User: The target is a TerB family tellurite resistance protein from Ruminococcus sp., or possibly one domain of it.

Target sequence: MKEKDRLTEGFKLKLEIFINGCDQKEIDLKWNREERGEMEAYYQNDLIAFVVNVMYADGNISPEEVDYLNKNFGFEYTVEELRDVHRFLQDEVYGSFEDQLIDDVKYLMSLDKNMGQSFIKLLLMLCDIISQSDDKVEEAEIRAVAAVKARLESL

Starting binder, a 94-residue minibinder: GNSEKAREILREMIELFRRLYRAFERLLDENDDPELRRLFNLFKLFMKYLIQKFRRMVRDDEITDEDAEEFFGRFKAYVREFRSKLKRLRRRQQ

A model of the two together, with the target as the first chain:
Amino acid sequence: MKEKDRLTEGFKLKLEIFINGCDQKEIDLKWNREERGEMEAYYQNDLIAFVVNVMYADGNISPEEVDYLNKNFGFEYTVEELRDVHRFLQDEVYGSFEDQLIDDVKYLMSLDKNMGQSFIKLLLMLCDIISQSDDKVEEAEIRAVAAVKARLESL
Amino acid sequence: GNSEKAREILREMIELFRRLYRAFERLLDENDDPELRRLFNLFKLFMKYLIQKFRRMVRDDEITDEDAEEFFGRFKAYVREFRSKLKRLRRRQQ
């Protein structure tokens, strides 16, 4: 099994555990889903925004990068659909993508420090998976990952 | 902040989402067209993202009534755009 295949399988497993943890935390806090939404939705939104913004770091996304995303993260998007998603996120992410991500990590840590640290680990694993792409991720994307990784490690 | 206006807008956003969601489901039950399914997937992603973003803004007490109305206006524009795309897709399939 190649290193990145092992990392991807590890990421998927930890993501499932994290989502189950969100569900349990909702019960512990008597979380009102109608008012507050699903707890995991905040963090799944952050993951989608992170991946899409990194892959567009140089202003475009190739069919090869789309194939990489779909295979490694279970997406079923076309190139055109990911362009639409990227445009939407550029319009709707508050502040910068990085600021939104860090704010959401801090909020989660305020609810449960262990869950916040688990989400940071997920993001760091995601950084590693993207950075270890052989020829599917360009230098600009690697630099974008490094910037986010530095902020996460300073928490 | 004044959470009464924000809660009213949230309820209206959810109702608009549910109404078009049900329309997509009915059409996909009739014909599970790949292009229709992809449009539905984008619709779900965009609208759920916006609803959760609004919830975050209300949670953080960072939204005025004016900001909430402006957000709701943008939300409705997305709904109209998806409704229009759905109508165009339906005509091409006839």

Where does it sit?

Expert: On a largely helical surface, with acidic residues surrounding the target's hydrophobic V85, F88 and L89. The binder's second helix makes most of the contacts, helped by its third. All structures and binding effects here are computed estimates that would need experimental confirmation.

User: Each candidate mutates the working design, the best binder so far. Does R38H+Y49N+Q52W enhance binding?

Expert: No, predicted binding falls sharply, with no reliable placement. These second-helix mutations remove a salt bridge to the target's E81, a ring against its F88 and L89, and hydrogen bonds to its backbone. Their effects can't be separated.

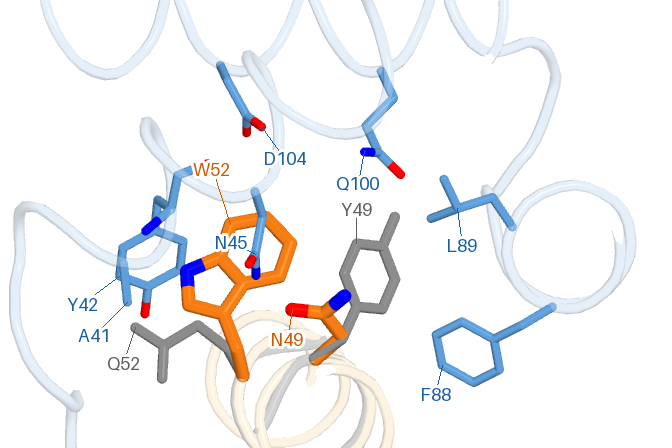
Q52W and Y49N on the earlier pose near target Y42, N45 and F88, with old side chains gray, new ones orange and target residues blue. Dashes in these pictures mark polar contacts in a single prediction; the text follows the consensus of the predictions, so the two can differ.

User: Does R38E+F46V+R74E loosen the hold?

Expert: Yes, the predicted hold is far weaker, and the pose is uncertain. The arginines pair with the target's E81 and E92, so glutamates plausibly bring repulsion, while valine offers the target's F88 less surface.

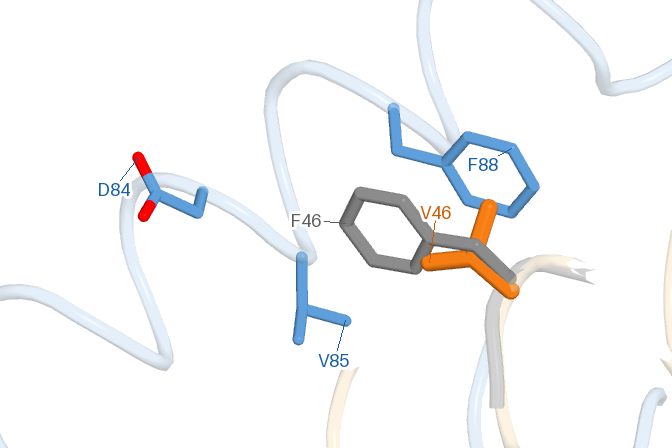
F46V on the earlier pose, with target D84, V85 and F88.

User: Is L42F+L50A+R55M stronger than the working design?

Expert: No, far weaker in the prediction. The binder's F42 adds contact with the target's Y77 and V85, but A50 no longer reaches target E92, and M55 cannot keep arginine's hydrogen bonds to the backbone of target E34 and E35. The binder shifts, and no single mutation can be blamed.

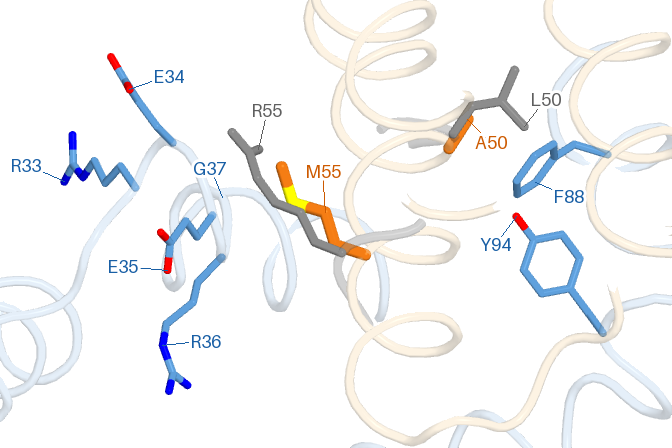
R55M and L50A, with target E34, E35, R36, G37 and F88.

User: Does F46L improve binding?

Expert: No, computed binding drops steeply. The binder's phenylalanine spans the target's D84, V85 and F88, whereas leucine reaches only F88. The broad ring seems to supply coverage that hydrophobicity alone cannot.

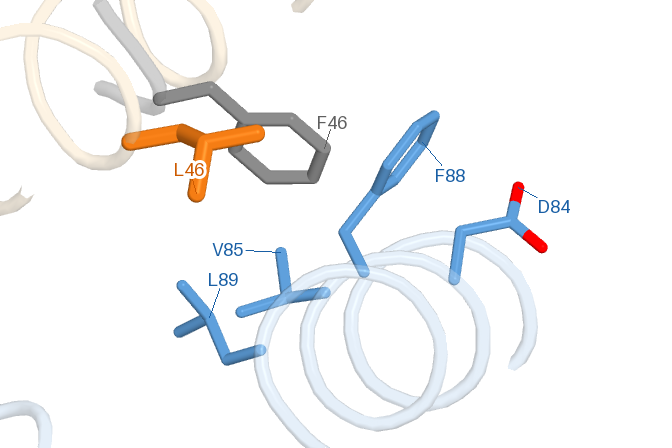
F46L, with target D84, V85, F88 and L89.

User: Does D32K weaken the grip?

Expert: No, the predicted grip is about the same. Neither side chain at this binder loop position steadily touches the target, which may be why reversing the charge matters little. The mutation isn't kept.

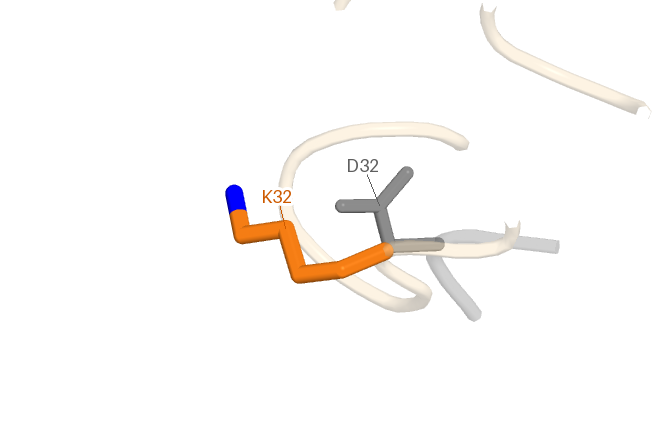
D32K, with no target residue close enough to draw.

User: Is R56A a stronger binder?

Expert: No, it is predicted to be much weaker. This second-helix arginine lies against the target's Y42 and forms a salt bridge with its D104. Alanine only grazes Y42, and the binder's Y49 and Q52 lose contacts too, suggesting that the arginine steadies its neighbours.

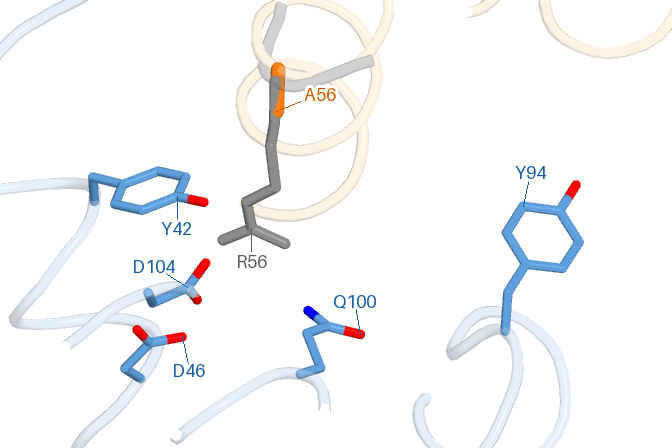
R56A, with target Y42, D46, Q100 and D104.

User: Does Y78K enhance binding?

Expert: No, it reduces predicted binding. From the third helix, tyrosine rests against the target's F88 and hydrogen-bonds to its E92. Lysine makes no lasting contact, so a positive charge seems a poor substitute for that ring.

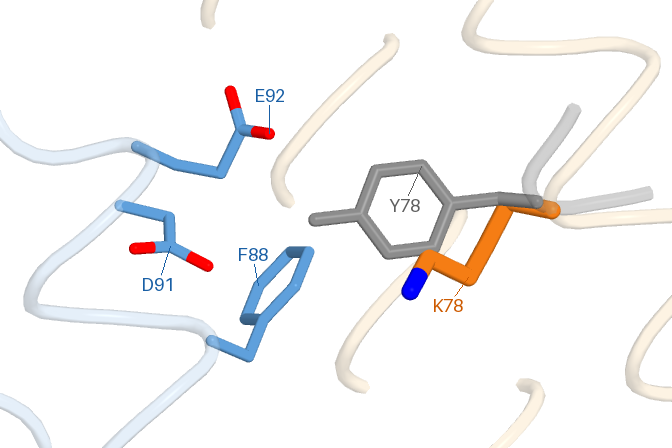
Y78K, with target F88, D91 and E92.

User: Does Y49D+R55N+R74A reduce the hold?

Expert: Yes, the modelled hold is greatly reduced, with no dependable pose. Aspartate puts a charge where a ring meets the target's F88 and L89, asparagine shortens the reach toward its E34 and E35, and alanine removes the bridge to its E92. Any of these could contribute.

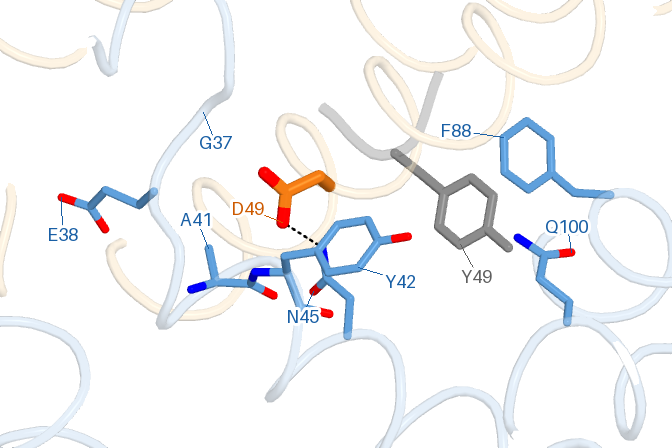
Y49D, with target Y42, N45, F88 and Q100.

User: Is R59Y stronger than the working design?

Expert: No, it is computed to be far weaker. Late in the second helix, arginine touches the target's Y107, while tyrosine touches its E35 instead. That swap hardly explains so large a loss, though removing a positive charge near an acidic surface may contribute.

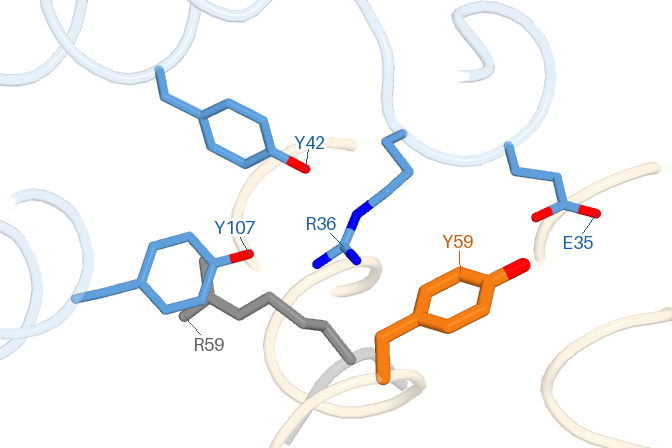
R59Y, with target E35, R36, Y42 and Y107.

User: Does R74Y enhance binding?

Expert: Yes, predicted binding improves, and this becomes the working design. On the third helix, the salt bridge to the target's E92 gives way to a hydrogen bond and close contact with that same residue. The binder shifts: its Y49 loses a hydrogen bond to target Q100, but its first helix brings I14 against target E35 and F17 against E34 and E35. The gain may come from this broader footprint.

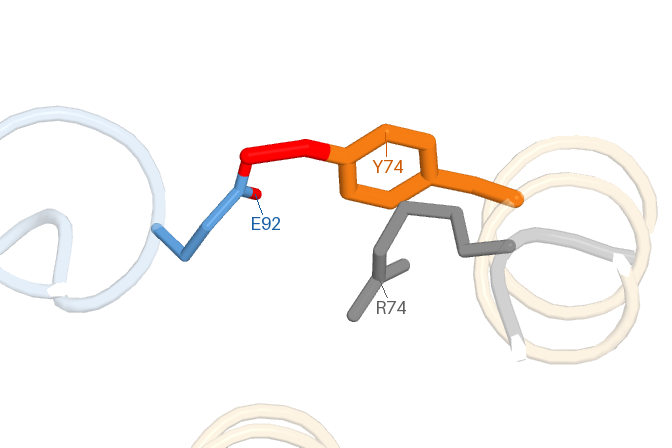
R74Y, with target E92.

User: Does R18S+Q52K+K53M loosen the hold?

Expert: Yes, greatly, according to the prediction, and no pose is trustworthy. In the working design, R18 forms salt bridges with the target's E34 and E35, Q52 hydrogen-bonds to its Y42 and D104, and K53 to the backbone of its E92. All change at once, so the cause is unresolved.

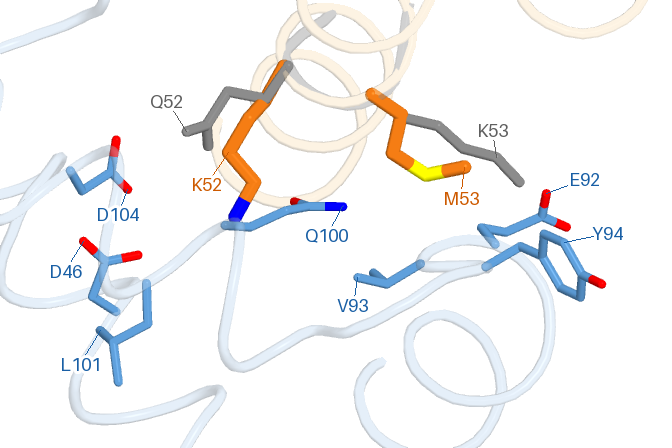
Q52K and K53M on the earlier pose, with target D46, E92, Y94 and D104.

User: Is R22P a stronger binder?

Expert: No, it is expected to be far weaker, and its placement is unclear. Proline removes a salt bridge to the target's E34. Lacking a backbone amide hydrogen, it probably also disrupts the binder's first helix.

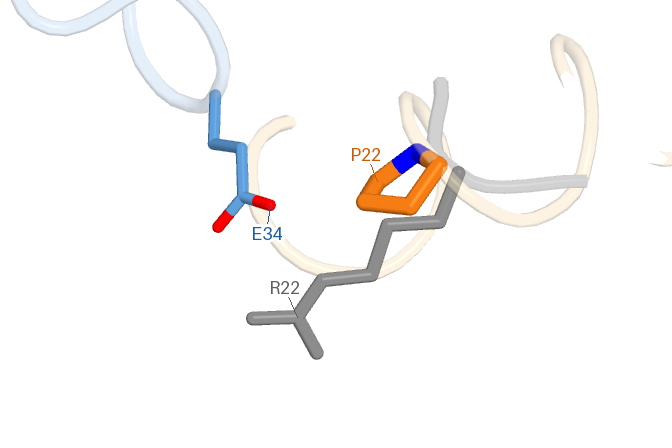
R22P on the earlier pose, with target E34.

User: Does F17K+F46I+Y78H improve binding?

Expert: No, predicted binding is much poorer. The binder's F17 lies along the target's E34 through G37, where lysine finds no steady partner. Isoleucine loses target V85 but keeps F88, which histidine also still touches. The pose moves, and each mutation's share is unknown.

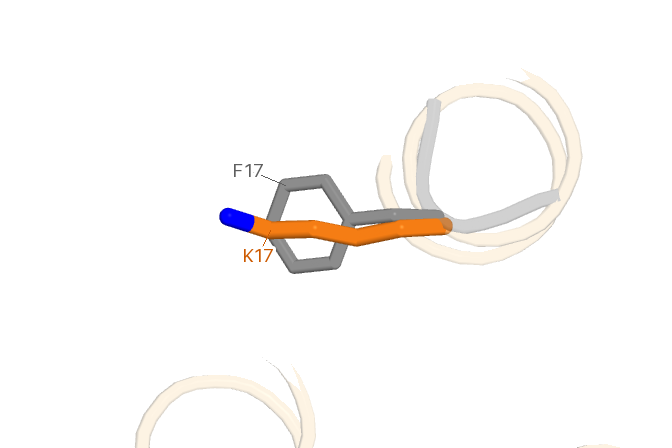
F17K, with the old binder laid onto the new pose and no target residue close enough to draw.

User: Does Y49F weaken the grip?

Expert: Yes, the computed grip is far weaker. In the working design, this tyrosine hydrogen-bonds to the target's D46 and the backbone of N45 and D46, while its ring meets A49, F88, L89, V93 and F97. Phenylalanine loses those bonds along with V93 and F97, and the binder shifts, giving up first-helix contacts. The hydroxyl appears to help secure this particular pose.

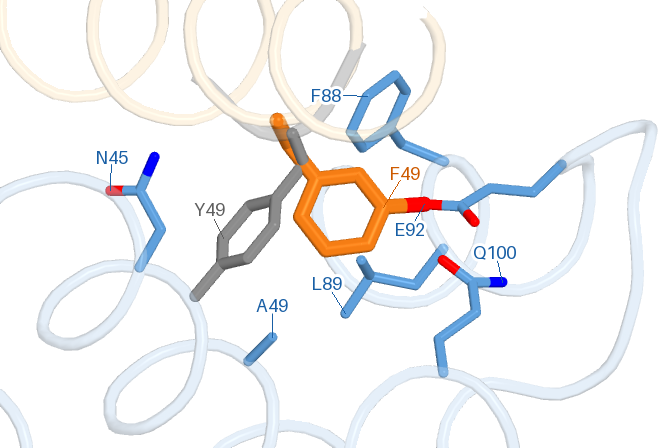
Y49F, with the old binder laid onto the new pose, near target N45, A49, F88 and L89.

User: Is K5L stronger than the working design?

Expert: No, far weaker in the model. Neither side chain at this first-helix position keeps any target contact, yet the pose shifts, and the binder's I14 and F17 lose their contacts with target E34 and E35. Direct contacts don't explain why.

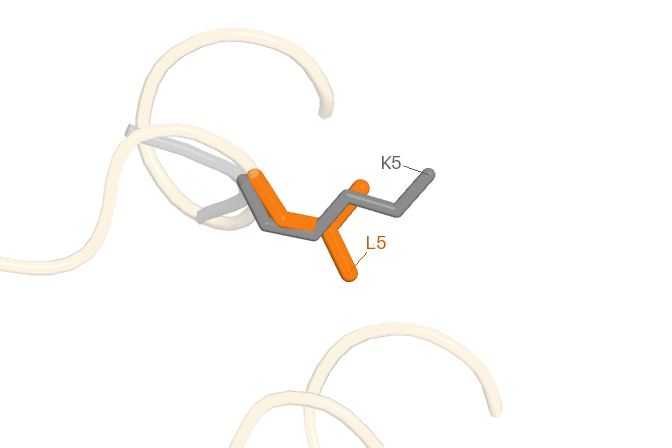
K5L, with the old binder laid onto the new pose and no target residue close enough to draw.

User: Does F46M enhance binding?

Expert: No, it greatly reduces predicted binding. Like leucine and isoleucine, methionine keeps the target's F88 but loses V85. The binder shifts and sheds first-helix contacts, again suggesting that the flat ring fits this patch better.

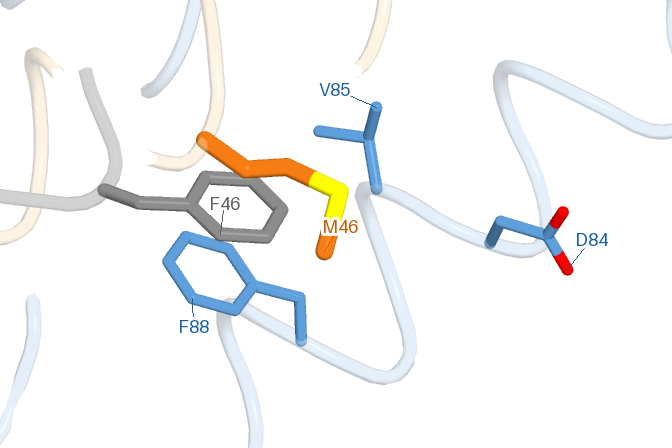
F46M, with target D84, V85 and F88.

User: Does Y49F+Q52G+Y74R reduce the hold?

Expert: No, the predicted hold becomes firmer, and all three mutations are kept. The binder's F49 lacks tyrosine's side-chain hydrogen bonds, but sits against the target's N45, A49, F88, V93 and F97, and its backbone hydrogen-bonds to Q100. Glycine gives up glutamine's bonds to target Y42 and D104 and just brushes Q100. The binder's R74 restores the salt bridge to target E92.

Since Y49F alone fares so badly, context evidently matters. Removing the side chain at binder position 52 may let the helix settle closer, but no candidate isolates that effect.

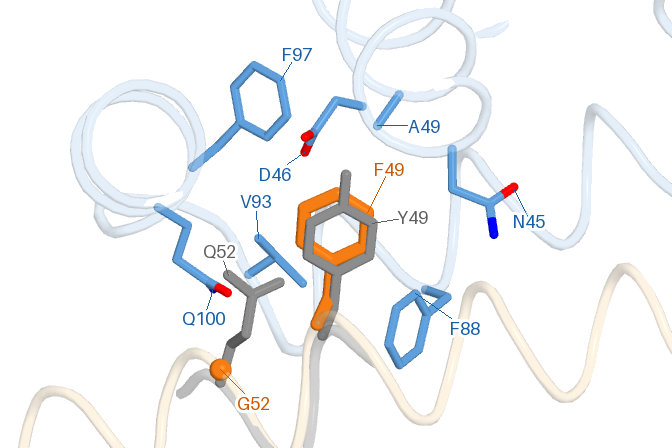
Y49F and Q52G, with target N45, A49, F88, V93, F97 and Q100.

User: Which design is best overall?

Expert: That last candidate, which is predicted to bind far better than the start, with a confidently modelled interface. Because position 74 returns to arginine, it differs from the start only by Y49F+Q52G.

Final sequence: GNSEKAREILREMIELFRRLYRAFERLLDENDDPELRRLFNLFKLFMKFLIGKFRRMVRDDEITDEDAEEFFGRFKAYVREFRSKLKRLRRRQQ

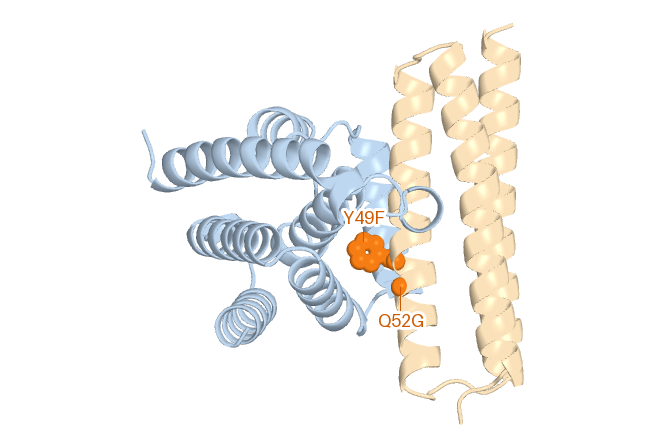
The final complex, with the target pale blue, the binder pale orange and side chains that differ from the start as orange spheres.

User: What does this target want from a binder?

Expert: The predictions favor an aromatic centre around the target's F88. On the binder, that means phenylalanine at 46, reaching target V85 as well, tyrosine at 78, also hydrogen-bonding to target E92, and a ring at 49. Phenylalanine is favored at 49 alongside G52 and R74, but tyrosine alongside Q52 and Y74.

Around that centre, they favor long, positive side chains facing the target's acids. In the final model, the binder's R22 pairs with E34, R38 with E81, K48 with D46 and D104, R56 with D99 and D103, R59 with D103, and R74 with E92, though tyrosine can also serve at 74. The binder's F17 and Y21 extend the interface around target E34 and G37.

They disfavor aliphatic replacements at binder position 46, lysine at 78, alanine at 56, tyrosine at 59 and proline at 22. Even a mutation outside the interface, such as K5L, can cost predicted binding, so each one is best judged in the design that will carry it.